Nanobody designs against a Bradyrhizobium nuclear transport factor 2 family protein

The target is a nuclear transport factor 2 family protein from an unclassified Bradyrhizobium, possibly a single domain of it: MTVMTMPATAIPNYQDVARRYADASNAHDVGAIMAMHSDDTNYHLHGEVEIHRGRKAVTDKFTTQLKQVPDIHFALKSLHGGSDHFVFEAVITYTRNGEKSRFDGIDLITIRDGLVVSKNSYMVKAE

The starting nanobody, numbered sequentially along the chain, is: DVQLVESGGGLVQPGGSLRLSCAASESFVGSVAMAWYRQGPGEQRELVAVILIFDTTNYADSVKGRFTISRDNAKNMVYLLMSNLRPEDTAVYYCNRQGYGPWGQGTQVTVSS

This is the structural model for those sequences.
Amino acid sequence: MTVMTMPATAIPNYQDVARRYADASNAHDVGAIMAMHSDDTNYHLHGEVEIHRGRKAVTDKFTTQLKQVPDIHFALKSLHGGSDHFVFEAVITYTRNGEKSRFDGIDLITIRDGLVVSKNSYMVKAE
Amino acid sequence: DVQLVESGGGLVQPGGSLRLSCAASESFVGSVAMAWYRQGPGEQRELVAVILIFDTTNYADSVKGRFTISRDNAKNMVYLLMSNLRPEDTAVYYCNRQGYGPWGQGTQVTVSS
């Protein structure tokens, strides 16, 4: 092969990846979320012991979570990052059993070739 | 420093019901997976039920369909509703964050005729 060059496009910067990810998450669109994940992706919601590895496990986990809290919303507070990661800080709100919950949350998301390879989520009760 | 206090145990006949309570001294219950464990006479402690951060639940096979874990994040409470109790359910029951020690005193459940 003549080096089969893809069209010269910049790999999306972390701000673009983060915005698209947040939009998909707030739309509760698991398909759109997972389209942004690599095949070898993993997800860990810290506070739980299980690390979900691979597309199927992560898809199942997101599907279950969004089903349990169908009004969950992530309101962005800050965004920081670099070429291979971003940290998405948000206020997380949802209703469960008639009670509204509010948490401060952090997602540390590692990116490779524009795709999410790792998501580590942390939550603390908001004051 | 967080304390978890179990209560609601007692003596019950086979087929009976009990509701165990776990009171937390601080408001972390909604941000971690919470679990009930039990330890029978001469046995190792075993995981009985887990409630995950967004309330997905999992149970040991021996209690599926009979026990229900729940929580009230506003009150910092975790519950275990036990129904159709059997002598094999006799144990000290402990509440904790999943995967963590140390352990409190627990609450004794005794199922006997």

All structures and effects described here come from computation, and none from experiment.

Design 1. The swap F54->V in CDR2 sharply reduces predicted binding. In the starting design, F54 lies against the target's L45, Q65, V69, I72, Y94 and M123, a mostly hydrophobic pocket. With valine, the nanobody cannot be placed reliably. Valine is also hydrophobic, but it is probably too short to span the surface that the ring covers.

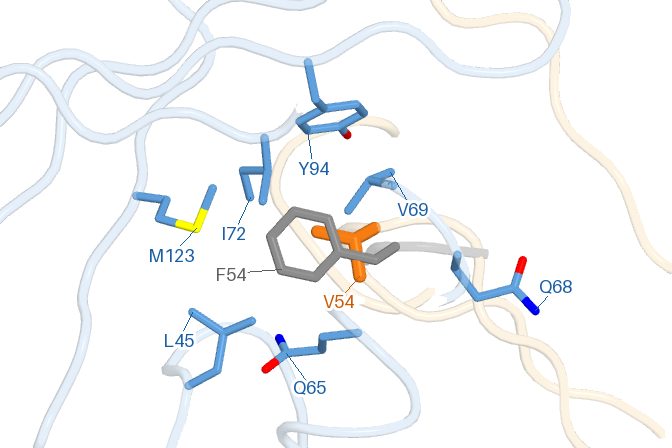
F54->V among target L45, Q65, V69, I72, Y94 and M123, with the old side chain gray, the new one orange and target residues blue. The close-ups each come from a single predicted structure, whose polar contacts are dashed; only those that persist from model to model count as bonds in the text.

Design 2. A33->R, in CDR1, is predicted to destabilize the complex severely. A33 rests against the target's E48 and forms a main-chain hydrogen bond with its G47. Arginine might seem a good partner for glutamate, but no dependable binding mode emerges. The backbones probably approach too closely here to admit a long side chain.

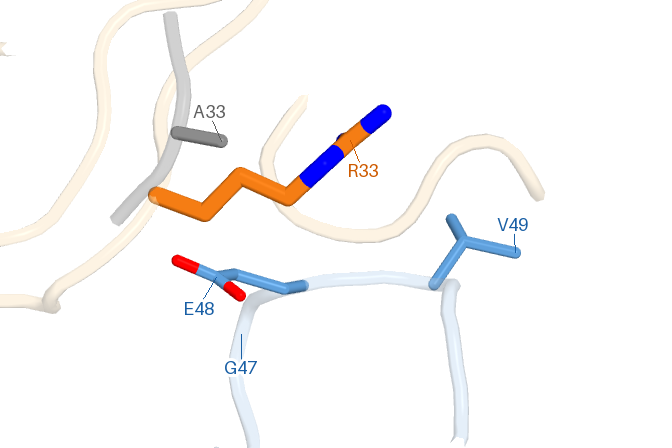
A33->R beside target G47, E48 and V49.

Design 3. With D55->Q in CDR2, the nanobody ranks far worse. D55 forms a salt bridge with R96 on a target strand, and the glutamine variant has no well-defined position on the target. The likely cause is that a neutral, flexible amide gives up the charge pairing and offers little in return.

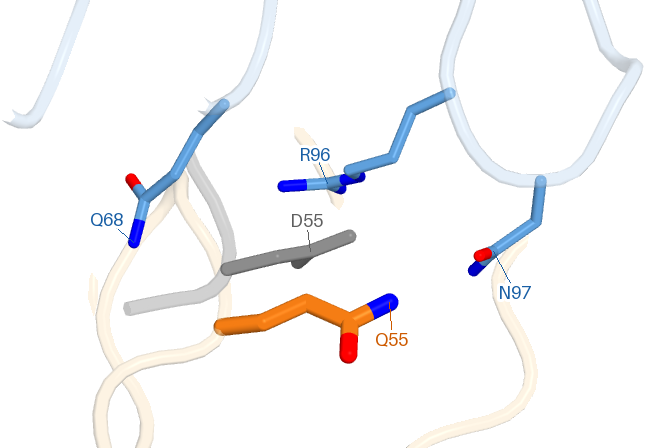
D55->Q near target Q68, R96 and N97.

Design 4. Together, G30->L and S31->K in CDR1 and I53->W in CDR2 are expected to reduce affinity greatly. Originally G30 grazes the target's F103 and S31 sits against it, while I53 fits among target L45, G47, E48 and M123, its backbone hydrogen-bonded to E48. The variant's placement is uncertain. Every swap adds bulk, so crowding is plausible, but none can be singled out.

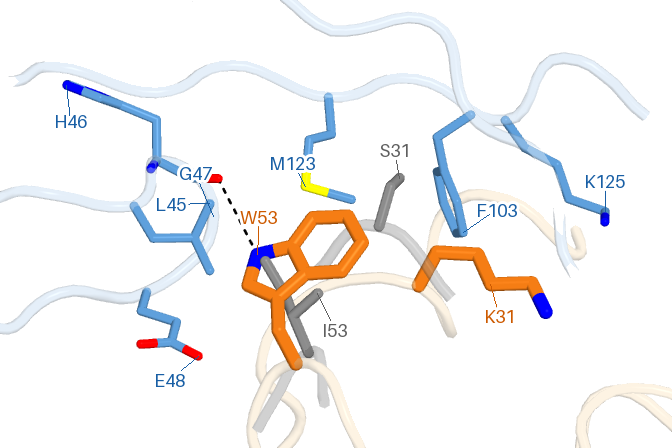
I53->W and S31->K with target L45, G47, E48, F103, M123 and K125.

Design 5. Pairing A33->V with Q98->Y in CDR3 reduces predicted binding by a wide margin. Both original residues meet the same target loop, A33 at G47 and E48, and Q98 at V49. No trustworthy complex is obtained. A branched valine may be too large for position 33, although the tyrosine could equally be responsible.

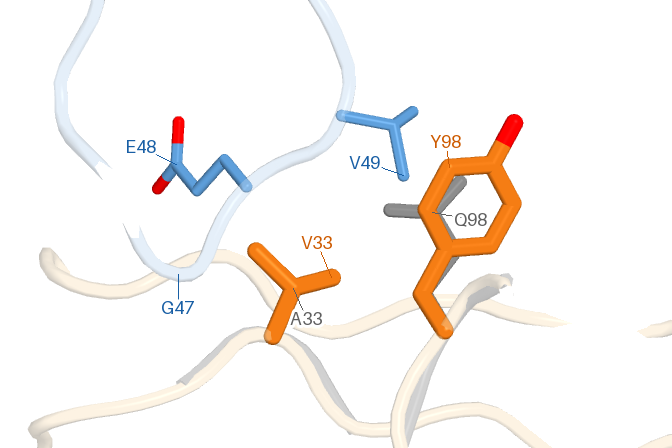
A33->V and Q98->Y laid onto the earlier design's pose, by target G47, E48 and V49.

Design 6. The CDR1 swaps S31->H and V32->D also rank far worse than the starting design. S31 touches the target's F103 and V32 covers its G47, and without them the model settles on no clear arrangement. Aspartate may be costly to bury beside an acidic target loop, or histidine may not fit where serine does.

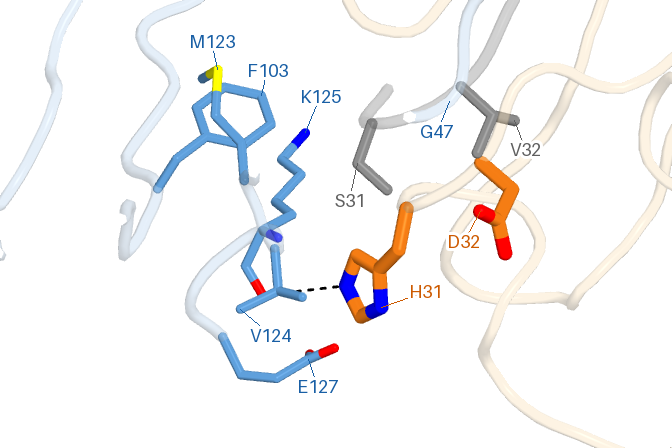
S31->H and V32->D near target G47, F103, M123 and K125.

Design 7. G30->W leaves predicted binding essentially unchanged. The glycine only brushes the target's F103, and the tryptophan only brushes its K125. Position 30 seems to lie at the rim, where a large ring is tolerated but gains nothing. The starting nanobody remains the best design so far.

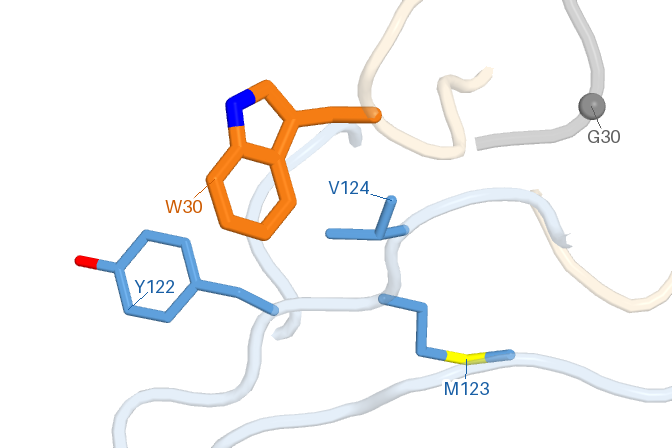
G30->W near target Y122, M123 and V124, with the old binder laid onto the new pose.

Design 8. Predicted binding is improved by I53->H. Histidine keeps isoleucine's contacts with target L45, G47 and E48, including the backbone hydrogen bond. It loses touch with M123 but adds a side-chain hydrogen bond to E48, while the neighboring binder F54 trades target L45 for Q68. The gain may come from a compact ring that both fills the space and pairs with the glutamate. This becomes the best design so far.

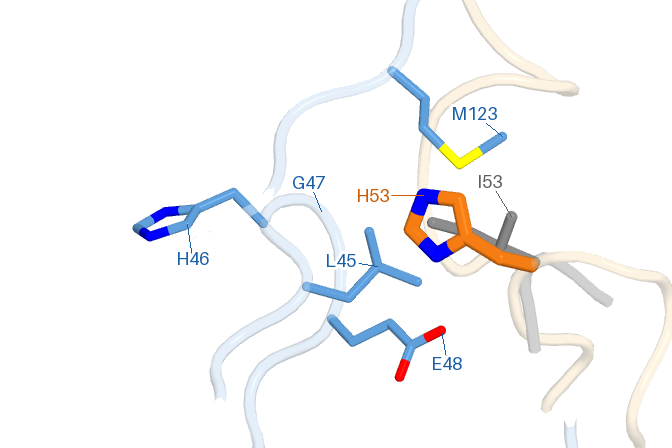
I53->H with target L45, H46, G47, E48 and M123.

Design 9. Combining L52->R and H53->P in CDR2 with Q98->G is predicted to destabilize the complex strongly. L52, H53 and Q98 all engage the target's G47 to V49 loop, but the variant binds in a different pose. R52 hydrogen-bonds to the backbone of target L76, P53 lies against L76 and S78, and G98 makes no lasting contact. Proline lacks a backbone NH and may disrupt the bonding to E48, though its effect is not isolated.

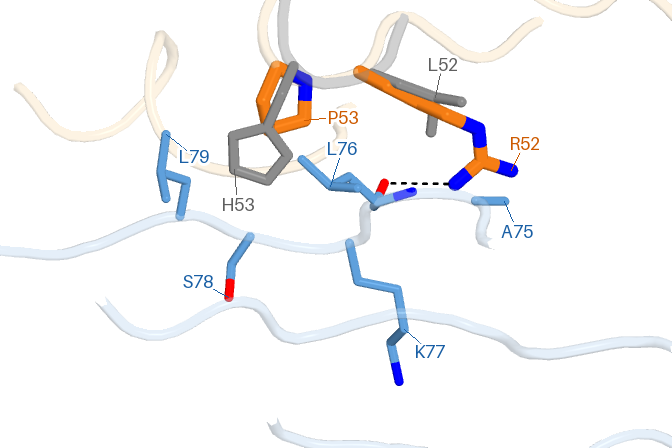
H53->P and L52->R near target L76, K77 and S78, with the old binder laid onto the new pose.

Design 10. S31->T, L52->M and F54->I together rank far worse. In the best design so far, S31 hydrogen-bonds to the backbone of target K125, L52 leans on E48 and F54 occupies the hydrophobic pocket. The variant cannot be positioned with confidence. Loss of the ring is the leading suspect given design 1, but the other swaps may contribute.

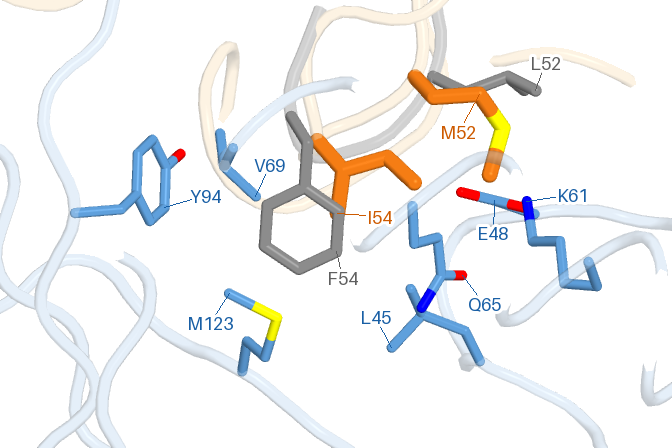
F54->I and L52->M laid onto the earlier design's pose, among target L45, E48, V69, Y94 and M123.

Design 11. A large drop in affinity is expected from V32->T with D55->T. V32 covers the target's G47, while D55 pairs with R96 and hydrogen-bonds through its backbone to Q68. No reliable pose results. One threonine brings a hydroxyl into a nonpolar contact and the other removes the salt bridge, and either could be the cause.

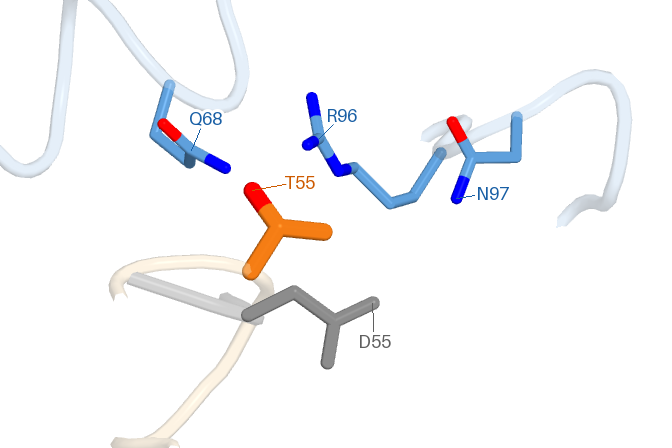
D55->T laid onto the earlier design's pose, near target Q68, R96 and N97.

Design 12. S27->L in CDR1, L52->K and D55->Y are jointly expected to enhance affinity. K52 keeps leucine's contact with target E48 and adds a salt bridge to E50, despite sitting near the like-charged K61. Y55 gives up the salt bridge with R96 and instead lies against target V69, Y94 and R96, so aromatic packing may compensate for the lost charge. Position 27 makes no persistent contact before or after. Elsewhere, binder F28 reaches target F103 and K125, F54 moves from Q68 back to L45, and S31 loses its bond to K125. Credit cannot be divided among the swaps, and all three carry forward in the best design so far.

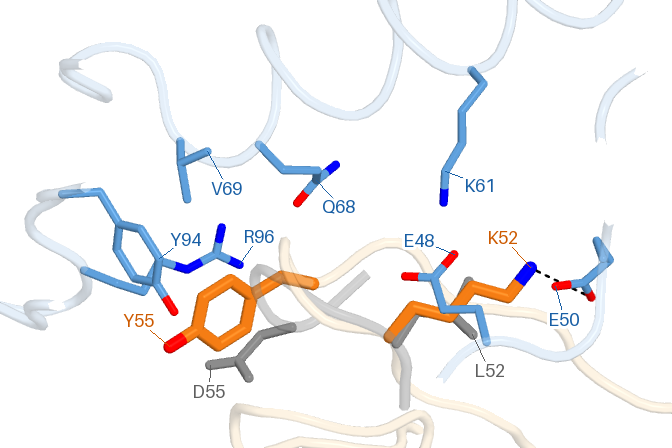
D55->Y and L52->K with target E48, E50, K61, V69, Y94 and R96.

Design 13. With F28->I in CDR1, H53->I and Y55->D, predicted binding is reduced. I28 keeps the contact with target K125 but loses F103. I53 lacks histidine's hydrogen bonds to the E48 side chain and the H46 backbone, as well as its contact with M123. D55 restores the R96 salt bridge but leaves V69 and Y94. The lost aromatic packing may outweigh the recovered charge pair, though no swap is tested separately.

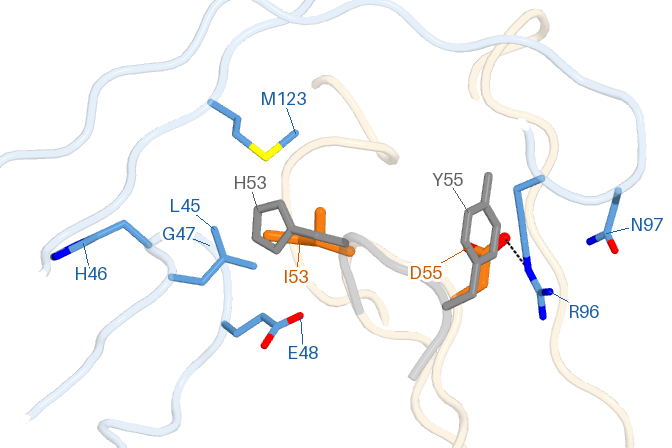
H53->I and Y55->D with target L45, H46, E48, R96 and M123.

Design 14. H53->I together with Q98->P is predicted to stabilize the complex. Isoleucine gives up histidine's side-chain hydrogen bonds but keeps the packing against target L45, G47, E48 and M123 and the backbone bond to E48. P98 only skims V49, which glutamine rested against. Binder S31 gains a hydrogen bond to the M123 backbone, and Y55 gains one to Y94. Proline may help by stiffening CDR3, but the contacts do not show which swap drives the gain. Histidine's extra bonds are evidently dispensable here, which shifts suspicion in design 13 toward the lost rings at 28 and 55. Both swaps enter the best design so far.

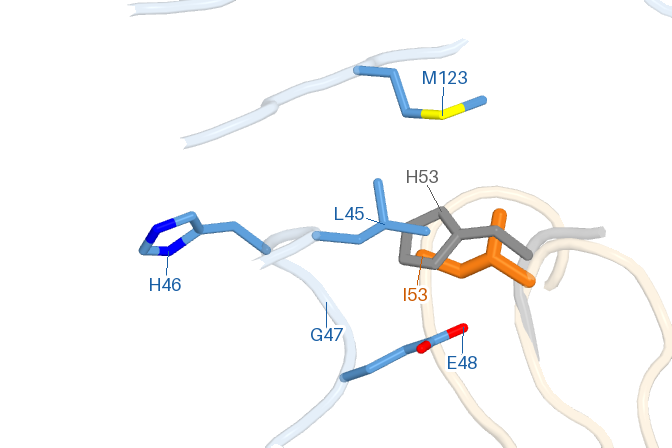
H53->I with target L45, H46, G47, E48 and M123.

Design 15. The pair I53->N and Y55->D ranks far worse. It removes isoleucine from target L45 and M123, and tyrosine from V69, Y94 and R96, leaving no credible binding mode. Small polar side chains on both sides of binder F54 probably strip too much nonpolar surface from CDR2.

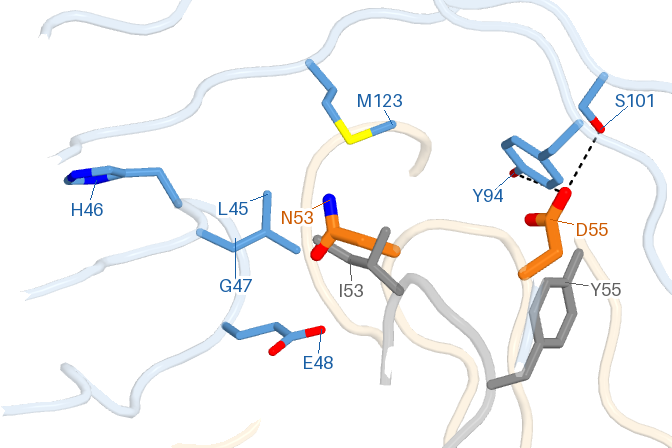
I53->N and Y55->D with target L45, E48, Y94, S101 and M123.

Design 16. On its own, I53->T greatly reduces predicted binding. Where isoleucine fills the space between target L45, M123 and the loop at G47 and E48, threonine gives no convincing fit. It is branched like isoleucine, but smaller and more polar, and likely leaves the site underfilled.

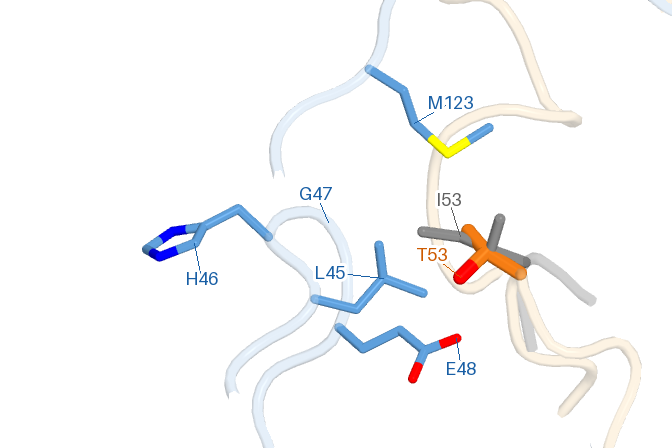
I53->T laid onto the earlier design's pose, by target L45, G47, E48 and M123.

Design 17. I53->F is expected to reduce affinity substantially. Phenylalanine touches the same target residues as isoleucine and keeps the backbone bond to E48, but other contacts suffer. Binder F28 leaves F103, S31 loses its bond to M123, and F54 leaves L45. The larger ring seems to fit only by displacing the surrounding interface.

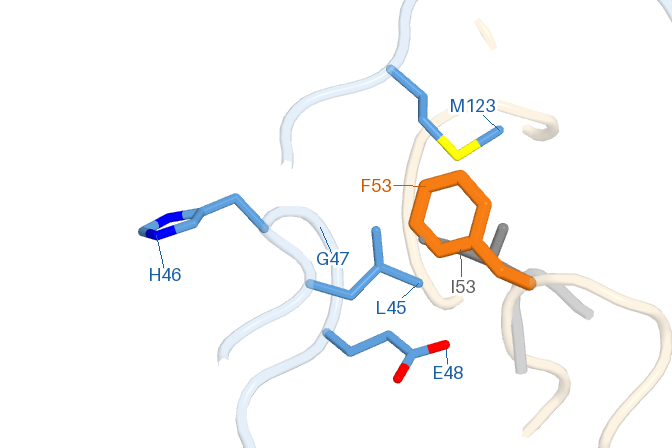
I53->F with target L45, H46, G47, E48 and M123.

Design 14 is the best overall and ranks far better than the start, with a confidently modelled interface. It carries S27->L, L52->K, D55->Y and Q98->P, and its sequence is: DVQLVESGGGLVQPGGSLRLSCAASELFVGSVAMAWYRQGPGEQRELVAVIKIFYTTNYADSVKGRFTISRDNAKNMVYLLMSNLRPEDTAVYYCNRPGYGPWGQGTQVTVSS

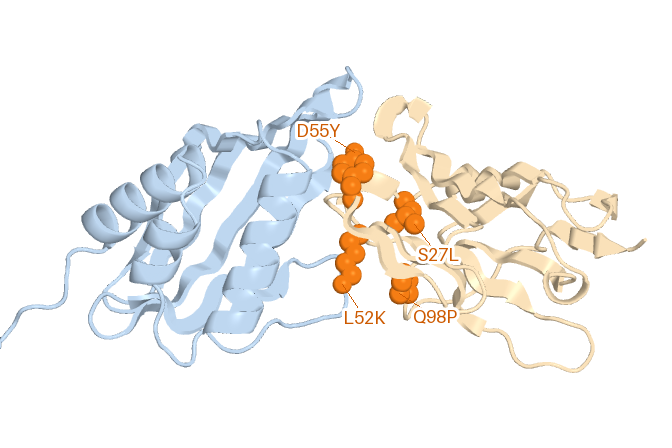
The final complex, with the target pale blue, the binder pale orange and the side chains that differ from the start as orange spheres.

The predictions favor a binder whose CDR2 fills the target's hydrophobic pocket while CDR1 lies close along the G47 loop. Position 54 favors phenylalanine, spanning target L45, V69, I72, Y94 and M123. Position 53 favors a medium-sized side chain, isoleucine or histidine, with its backbone bonded to E48. Position 55 does well with either aspartate paired to R96 or, as in the best design, tyrosine packed against V69, Y94 and R96. Position 33 favors a small residue that lets its backbone meet G47.

Lysine at 52 facing target E50, phenylalanine at 28 against F103 and K125, serine at 31, valine at 32 and proline at 98 are worth keeping, although each was varied only in combination. The final model also has binder T56 against target T64, framework N73 hydrogen-bonded to Y94 and S101, and like charges close together at binder K52 and target K61, and at binder D72 and target E99. Positions 27 and 30 make little or no contact.

The predictions argue against shrinking the side chain at 54, putting a smaller polar or a larger aromatic residue at 53, adding bulk at 33, and removing the charge at 55 without supplying packing in its place.